# Substitutions in a nanobody against a GUN4 domain protein

The target is a GUN4 domain-containing protein from Oscillatoriales.

Target sequence: MTGETPLPSRYHQLREFLDRQNWRAADRETKRLMLQIMAKETLGHWTSADYREFPCEDIQILDQLWVSSSRGRFGFSVQQQIYQSLAGPNVINTAICEAFGERLGWRVNGNWLYYNELRFSLQAPPGNLPWFGVSKPPANSLNLLEKIFVETADFLDVLTGGTSYKDKGECLMGGSLYFGAFSAFTLKRCNL

Starting nanobody, numbered sequentially rather than by an antibody scheme: EVQLQASGGGLVQAGGSLRLSCAASGRTSSIYAMAWFRQAPGKEREFVTAIYKITGITSYTDSVKGRFTISRDNAKNTVYLEMNSLKPEDTAVYYCATRVRGGQFDVEDEKDYDYWGQGTQVTVSS

Structure prediction before any mutation:
């Protein structure tokens, strides 16, 4: 192979899992890397600042590893494309969250899947992986930025006769509620 | 929008080598992957090789593995195709193409590429 080595060594394990189509291990390593990069291993999830500060080079590497190994089936850019087709800019509500979950296969016939119920295979719907596992556990401890984001959606829902969010589901939805923040503050910022 | 200029083609004897270049201009920050396709007379255009811009991960069609090498110079927004051990079967017009943005796509499917160069002729004589 010519040219310089393109990947930082921290990504070598993920690439190996993806090359072998070990989708479950690749997904767990993706979460580990995203937490490690922001020094959030102990906390186990991102804070609101992490969405705005996650390095663009790293999100682009993660995406290209997933996209290339799955021939365009999986990756954050696949999920972003689907999310943007449903949400438009800056809109998050229960209907969008549920539609997104159905499109990715995190929600089937109205039921949110648990992580162990995913297929971990290329037969899963486009964008099924990576699971968005760096989001905070269900809603009863939202930080200020997350509260503003959720409250803006709730305010629009109240004005339009919308719905309230359930406490459970962020973990089961692979972080679908927080994917809107990820889309706006990480993926869009980094041109995904 | 992205404009592509392919160059470096020519006539070469079997067993010889050529290096093709594809320079991109315009909104090059949006480029996700770049690829080479080729079209021999009377045949459909076929995938040759691609490179993902950020990771440098490559893909090759089977018939060129070990003989062709794609590489990139991101500072110049240029990809290169080093073609060695050329065979008469490699005779074709070679086209470079770009995919902007990620999302769902097949790197080998010509319909998934957004911008195309004019092509450069490669002729391999026996």

All structures and outcomes here come from computation, and none has been measured in an experiment.

## Round 1: G102L

Does G102L send predicted binding up, down or nowhere? Far down, so the starting nanobody remains the template, the best design so far.

The binder's Gly102, in CDR3, only grazes the target's Ser77. With leucine there, no reliable binding pose emerges. The loop may lack room for a side chain, or may need a backbone shape that glycine adopts easily.

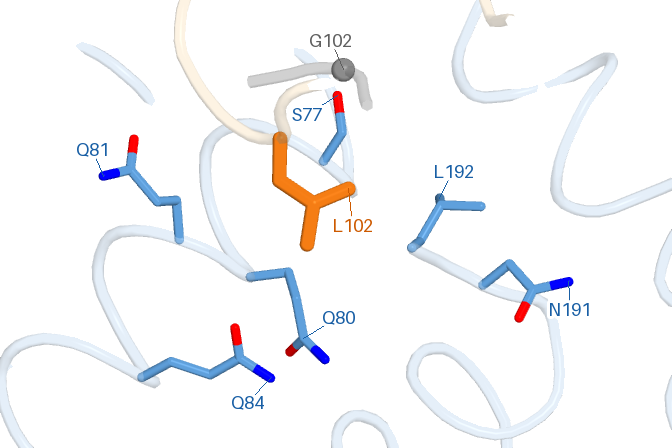
G102L near the target's Ser77, Gln81 and Leu192, with the old side chain gray, the new one orange and target residues blue. Dashes in these pictures mark polar contacts in a single prediction; the discussion ignores those that don't recur across predictions.

## Round 2: G102A

If the template acquires G102A, which way is binding likely to move? Sharply downward, and the template stays.

Alanine adds only a methyl group beside the target's Ser77, yet the pose again becomes uncertain. This suggests that the position needs glycine itself, however little it touches the target.

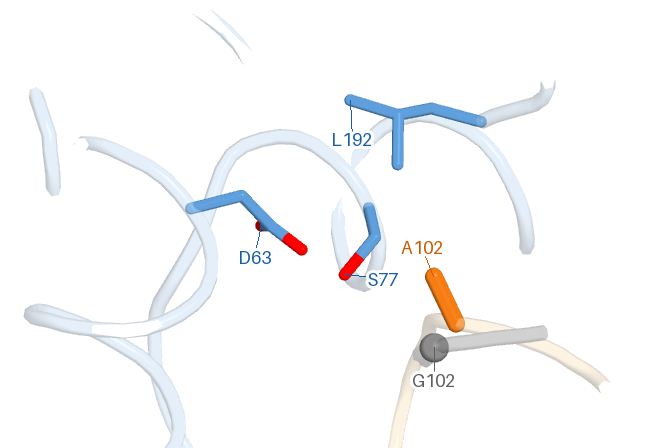
G102A with the target's Asp63, Ser77 and Leu192.

## Round 3: E108D

Would E108D disrupt binding? Yes, predicted binding weakens, and the template keeps glutamate.

The binder's Glu108, in CDR3, forms a salt bridge with the target's Arg71, and so does aspartate. The contacts therefore do not explain the loss, though the shorter side chain may reach the arginine less comfortably.

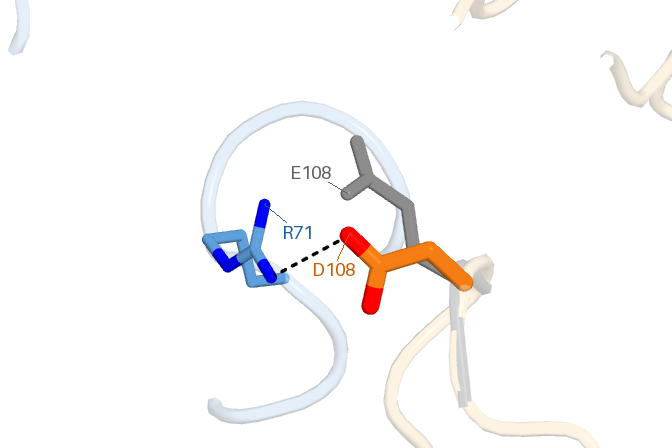
E108D with the target's Arg71.

## Round 4: D106N

Does D106N hurt or help? It helps predicted binding, and this variant becomes the template.

Asp106, also in the binder's CDR3, forms a second salt bridge with the target's Arg71. Asparagine is similar in size but neutral, and only brushes that residue. With the binder's Glu108 already serving the arginine, a second negative charge may cost more in repulsion or lost hydration than it returns.

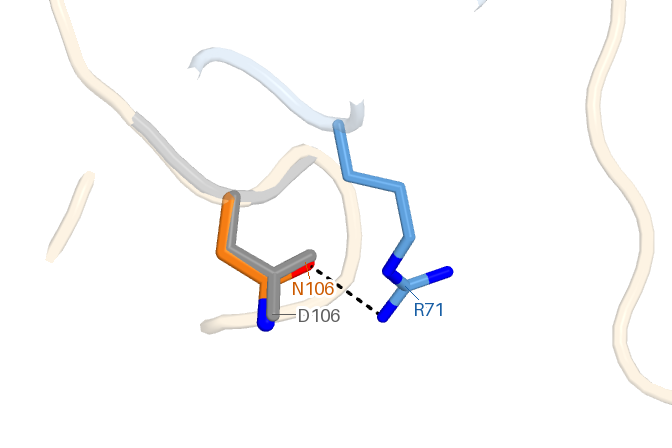
D106N with the target's Arg71.

## Round 5: Y52N

With Y52N, is predicted binding up, down or flat? Steeply down, so the substitution is dropped.

The binder's Tyr52, in CDR2, lies against Gln64 and Ser68 on a target helix. The asparagine variant has no dependable pose. A small polar side chain probably cannot replace the broad surface of the ring.

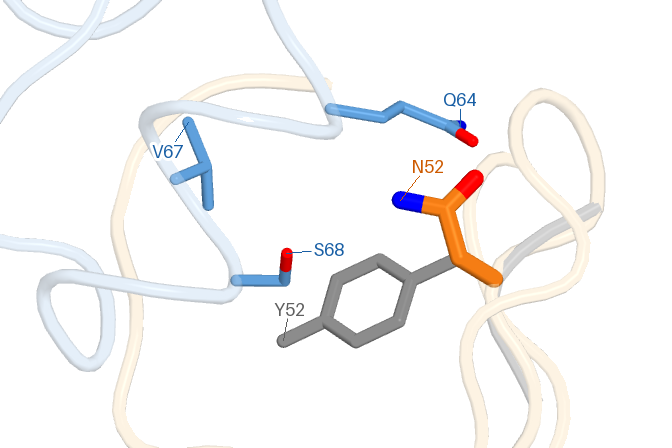
Y52N, laid onto the earlier design's pose, with the target's Gln64, Val67 and Ser68.

## Round 6: G103A

Suppose the template takes on G103A: where is binding expected to go? A long way down, and glycine stays.

The backbone of the binder's Gly103 hydrogen-bonds to the target's Ser77. With alanine, the complex cannot be placed with confidence. The methyl group may crowd this close approach or bend CDR3 away from it.

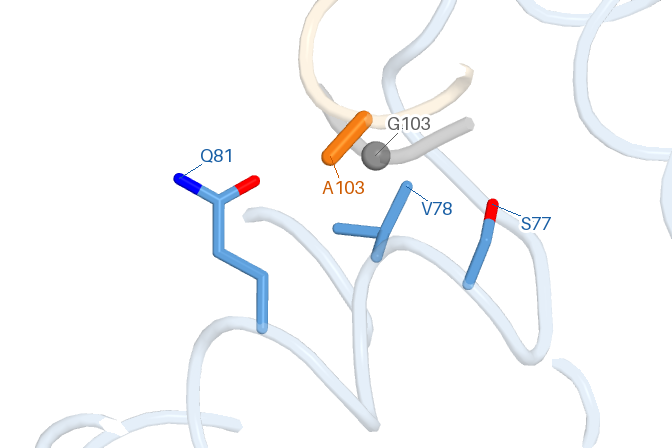
G103A with the target's Ser77, Val78 and Gln81.

## Round 7: I54F/F105I

Would I54F/F105I disrupt binding? No, it enhances predicted binding, and both substitutions enter the template.

In the binder's CDR2, Phe54 rests on the target's Gln60, Ile61 and Gln64, as isoleucine does, and keeps the backbone hydrogen bond to Gln64. In CDR3, Ile105 takes over phenylalanine's contact with the target's Val67. The binder's Gln104 also gains packing against the target's Val78.

The ring may cover the helix more fully, while the smaller residue at 105 may let CDR3 settle closer. Because they arrive together, neither substitution can claim the gain.

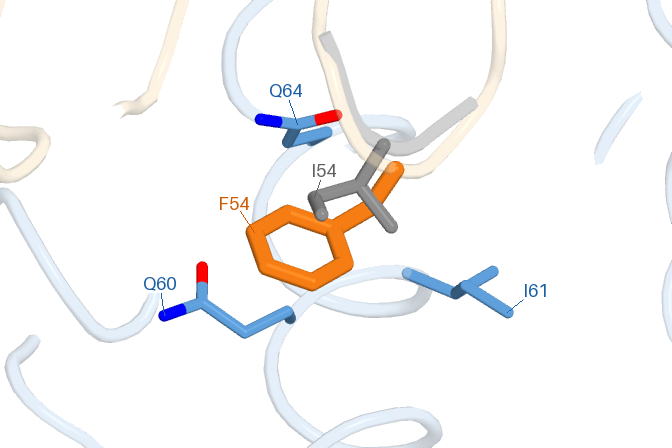
I54F with the target's Gln60, Ile61 and Gln64.

## Round 8: Y32V

Does Y32V help or harm the interaction? It harms predicted binding badly, and the template is unchanged.

The binder's Tyr32, in CDR1, hydrogen-bonds to the target's Asp63, lies against Gln64 and makes a backbone hydrogen bond with it. The valine variant finds no convincing pose. Valine lacks both the reach and the hydroxyl of tyrosine, and either could matter.

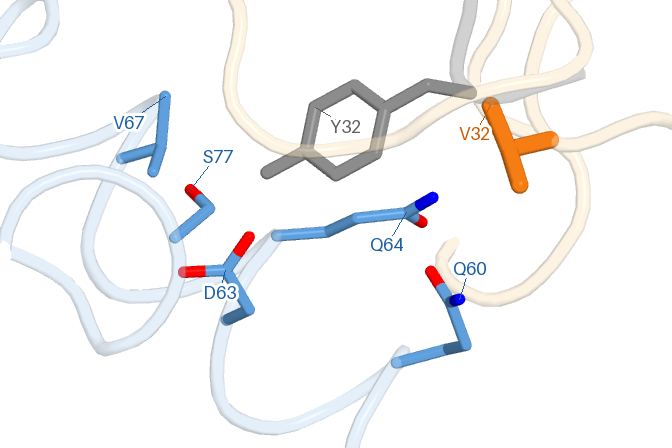
Y32V with the target's Asp63, Gln64 and Val67.

## Round 9: G56Y/I105M

Up, down or flat: how does G56Y/I105M affect predicted binding? Down, so neither substitution is kept.

The binder's Gly56, in CDR2, has no lasting contact with the target, whereas tyrosine reaches the target's Thr5 and Pro6. Met105 sits against the target's Val67, like isoleucine before it. Added contact is evidently no guarantee of improvement. Losing glycine may strain the loop, or flexible methionine may fit less snugly, but the pair cannot be separated.

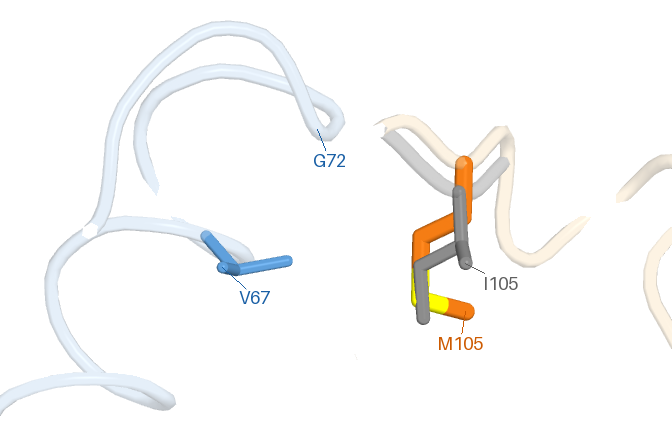
I105M with the target's Val67 and Gly72.

## Round 10: K53S/Q104M

If the template gains K53S/Q104M, which direction would binding take? Downward, most likely, and the template stands.

At binder position 53, in CDR2, lysine and serine both just skim the target's Gln64. In CDR3, Gln104 packs against the target's Val78 and Pro126 and makes a backbone hydrogen bond with Gln81. Met104 packs against Val78 and Gln81 but loses that bond and the Pro126 contact. Those losses are a plausible cause, although K53S may contribute.

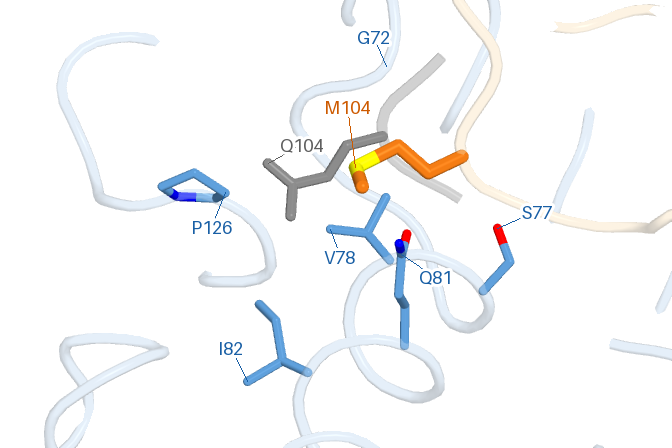
Q104M with the target's Val78, Gln81 and Pro126.

## Round 11: I57Y

Is I57Y expected to disrupt binding? Yes, severely, so isoleucine stays.

The binder's Ile57, in CDR2, lies against the target's Arg15 and Ser68. Tyrosine keeps both contacts, adds a hydrogen bond to Arg15 and reaches the target's Leu65. However, the binder's Thr55 loses its packing on the target's Leu7. The bulky ring may win its own contacts by displacing the rest of the loop.

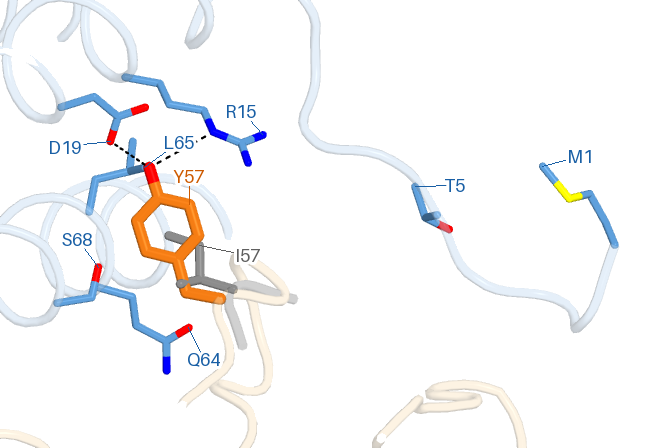
I57Y with the target's Arg15, Leu65 and Ser68.

## Round 12: Y52F/N106D

Does Y52F/N106D hurt or help? It hurts predicted binding, and the pair is set aside.

The binder's Phe52 preserves tyrosine's packing on the target's Gln64 and Ser68. Asp106 restores the negative charge without restoring the salt bridge to the target's Arg71, and makes no stable target contact. Round 4 makes that charge a suspect, but the missing hydroxyl at 52 could also play a part.

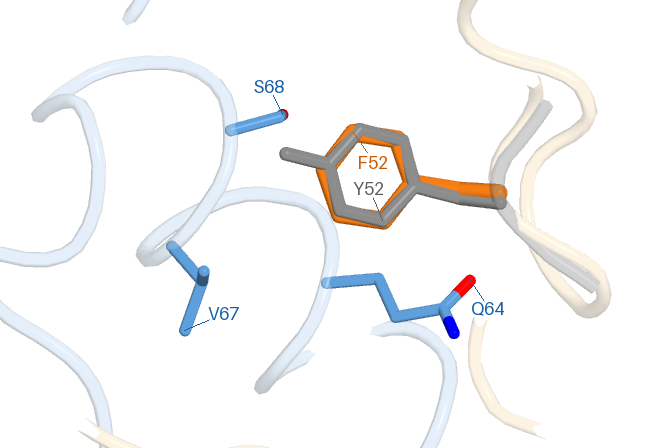
Y52F with the target's Gln64, Val67 and Ser68.

## Round 13: G103D

Does predicted binding rise, fall or hold with G103D? It falls heavily, and the template keeps glycine.

Aspartate brings bulk and charge to where the binder's backbone bonds with the target's Ser77, and no trustworthy pose results. Since neutral alanine has the same effect, limited space or backbone geometry is a likelier explanation than charge alone.

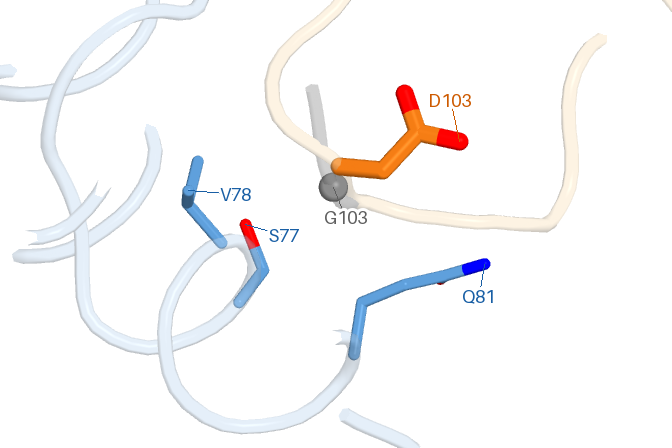
G103D with the target's Ser77, Val78 and Gln81.

## Round 14: S29H

Were the template to acquire S29H, where would binding move? Probably nowhere, as the prediction is about level and the template is retained.

The binder's Ser29, in CDR1, has no consistent contact with the target. Histidine just reaches Asn191, near the target's C-terminus. This position seems peripheral, with room for a larger residue but little to gain from this one.

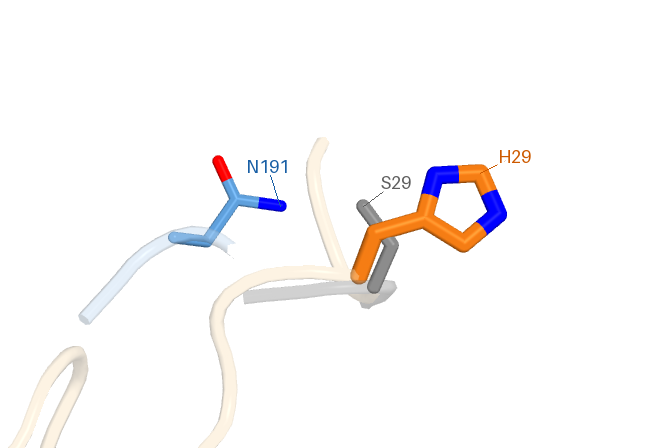
S29H with the target's Asn191.

## Round 15: F54Y/I57E

Would F54Y/I57E disrupt binding? Yes, predicted binding drops drastically, and neither substitution is carried forward.

The template's Phe54 covers the target's Gln60, Ile61 and Gln64, while its Ile57 meets Arg15 and Ser68. Both CDR2 side chains become more polar, and the pose turns uncertain. Glutamate might seem a natural partner for Arg15, but burying a charge or a new hydroxyl can be costly. Either substitution could be responsible.

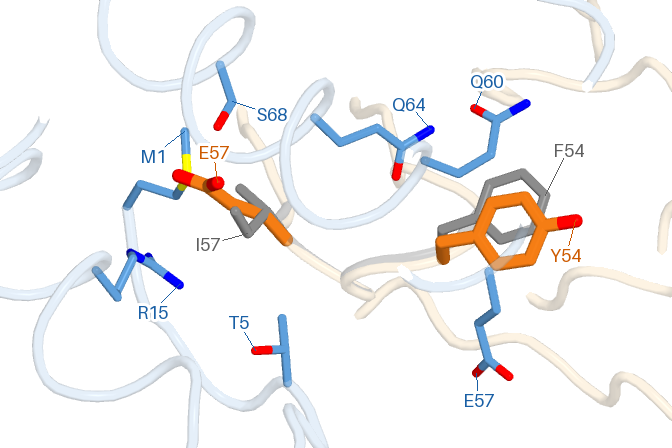
F54Y/I57E, laid onto the earlier design's pose, with the target's Arg15, Glu57, Gln60, Gln64 and Ser68.

## Round 16: Q104Y

Is Q104Y a help or a hindrance? It is a major hindrance to predicted binding, so glutamine stays.

The binder's Tyr104 keeps the backbone hydrogen bond to the target's Gln81, but packs against Gly72 instead of Val78 and Pro126. Next door, the binder's Ile105 loses the target's Val67. The ring apparently fits glutamine's site poorly and shifts CDR3.

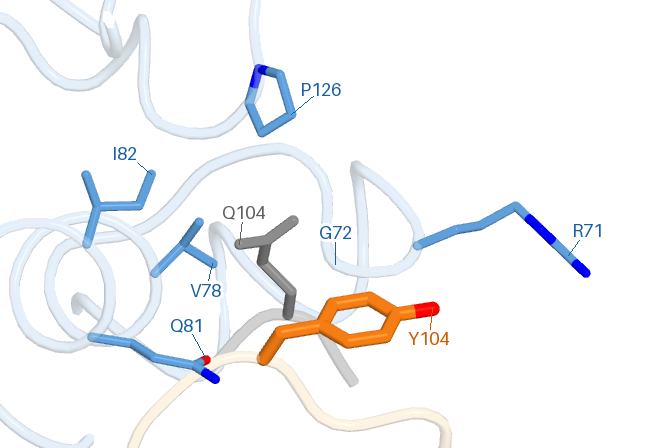
Q104Y with the target's Gly72, Val78, Gln81 and Pro126.

## The resulting design

The best design is the template from round 7, carrying I54F/F105I/D106N. Its modelled interface is confident, and it is predicted to bind far better than the starting nanobody.

Final sequence: EVQLQASGGGLVQAGGSLRLSCAASGRTSSIYAMAWFRQAPGKEREFVTAIYKFTGITSYTDSVKGRFTISRDNAKNTVYLEMNSLKPEDTAVYYCATRVRGGQINVEDEKDYDYWGQGTQVTVSS

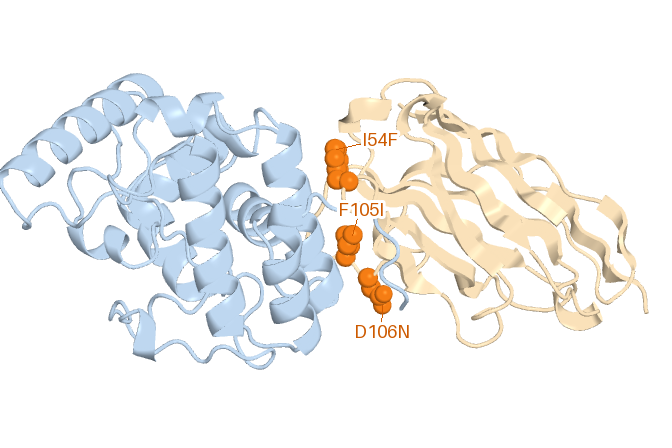
The final complex, with the target pale blue, the binder pale orange and the side chains that differ from the start as orange spheres.

## What this target wants from a binder

The predictions favor close coverage of the target helix running from Gln60 to Ser68, centred on Gln64. The binder's Tyr32, Phe54 and Thr55 all make backbone hydrogen bonds with that glutamine, and Tyr32 also bonds to Asp63. Binder positions 32 and 52 do best with tyrosine. Hydrophobic side chains suit 54 and 57, with phenylalanine and compact isoleucine the preferred choices among the designs tried.

In CDR3, the predictions favor glycine at 102 and 103 beside the target's Ser77, glutamine at 104 against Val78, Gln81 and Pro126, and isoleucine at 105 on Val67. The target's Arg71 appears best served by one salt bridge from Glu108, with neutral asparagine at 106.

The changes to avoid are side chains at 102 or 103, small replacements for the tyrosines, bulky rings at 57 or 104, and aspartate at 106 or 108. A new contact appears to be worth little when it costs a neighboring residue its own.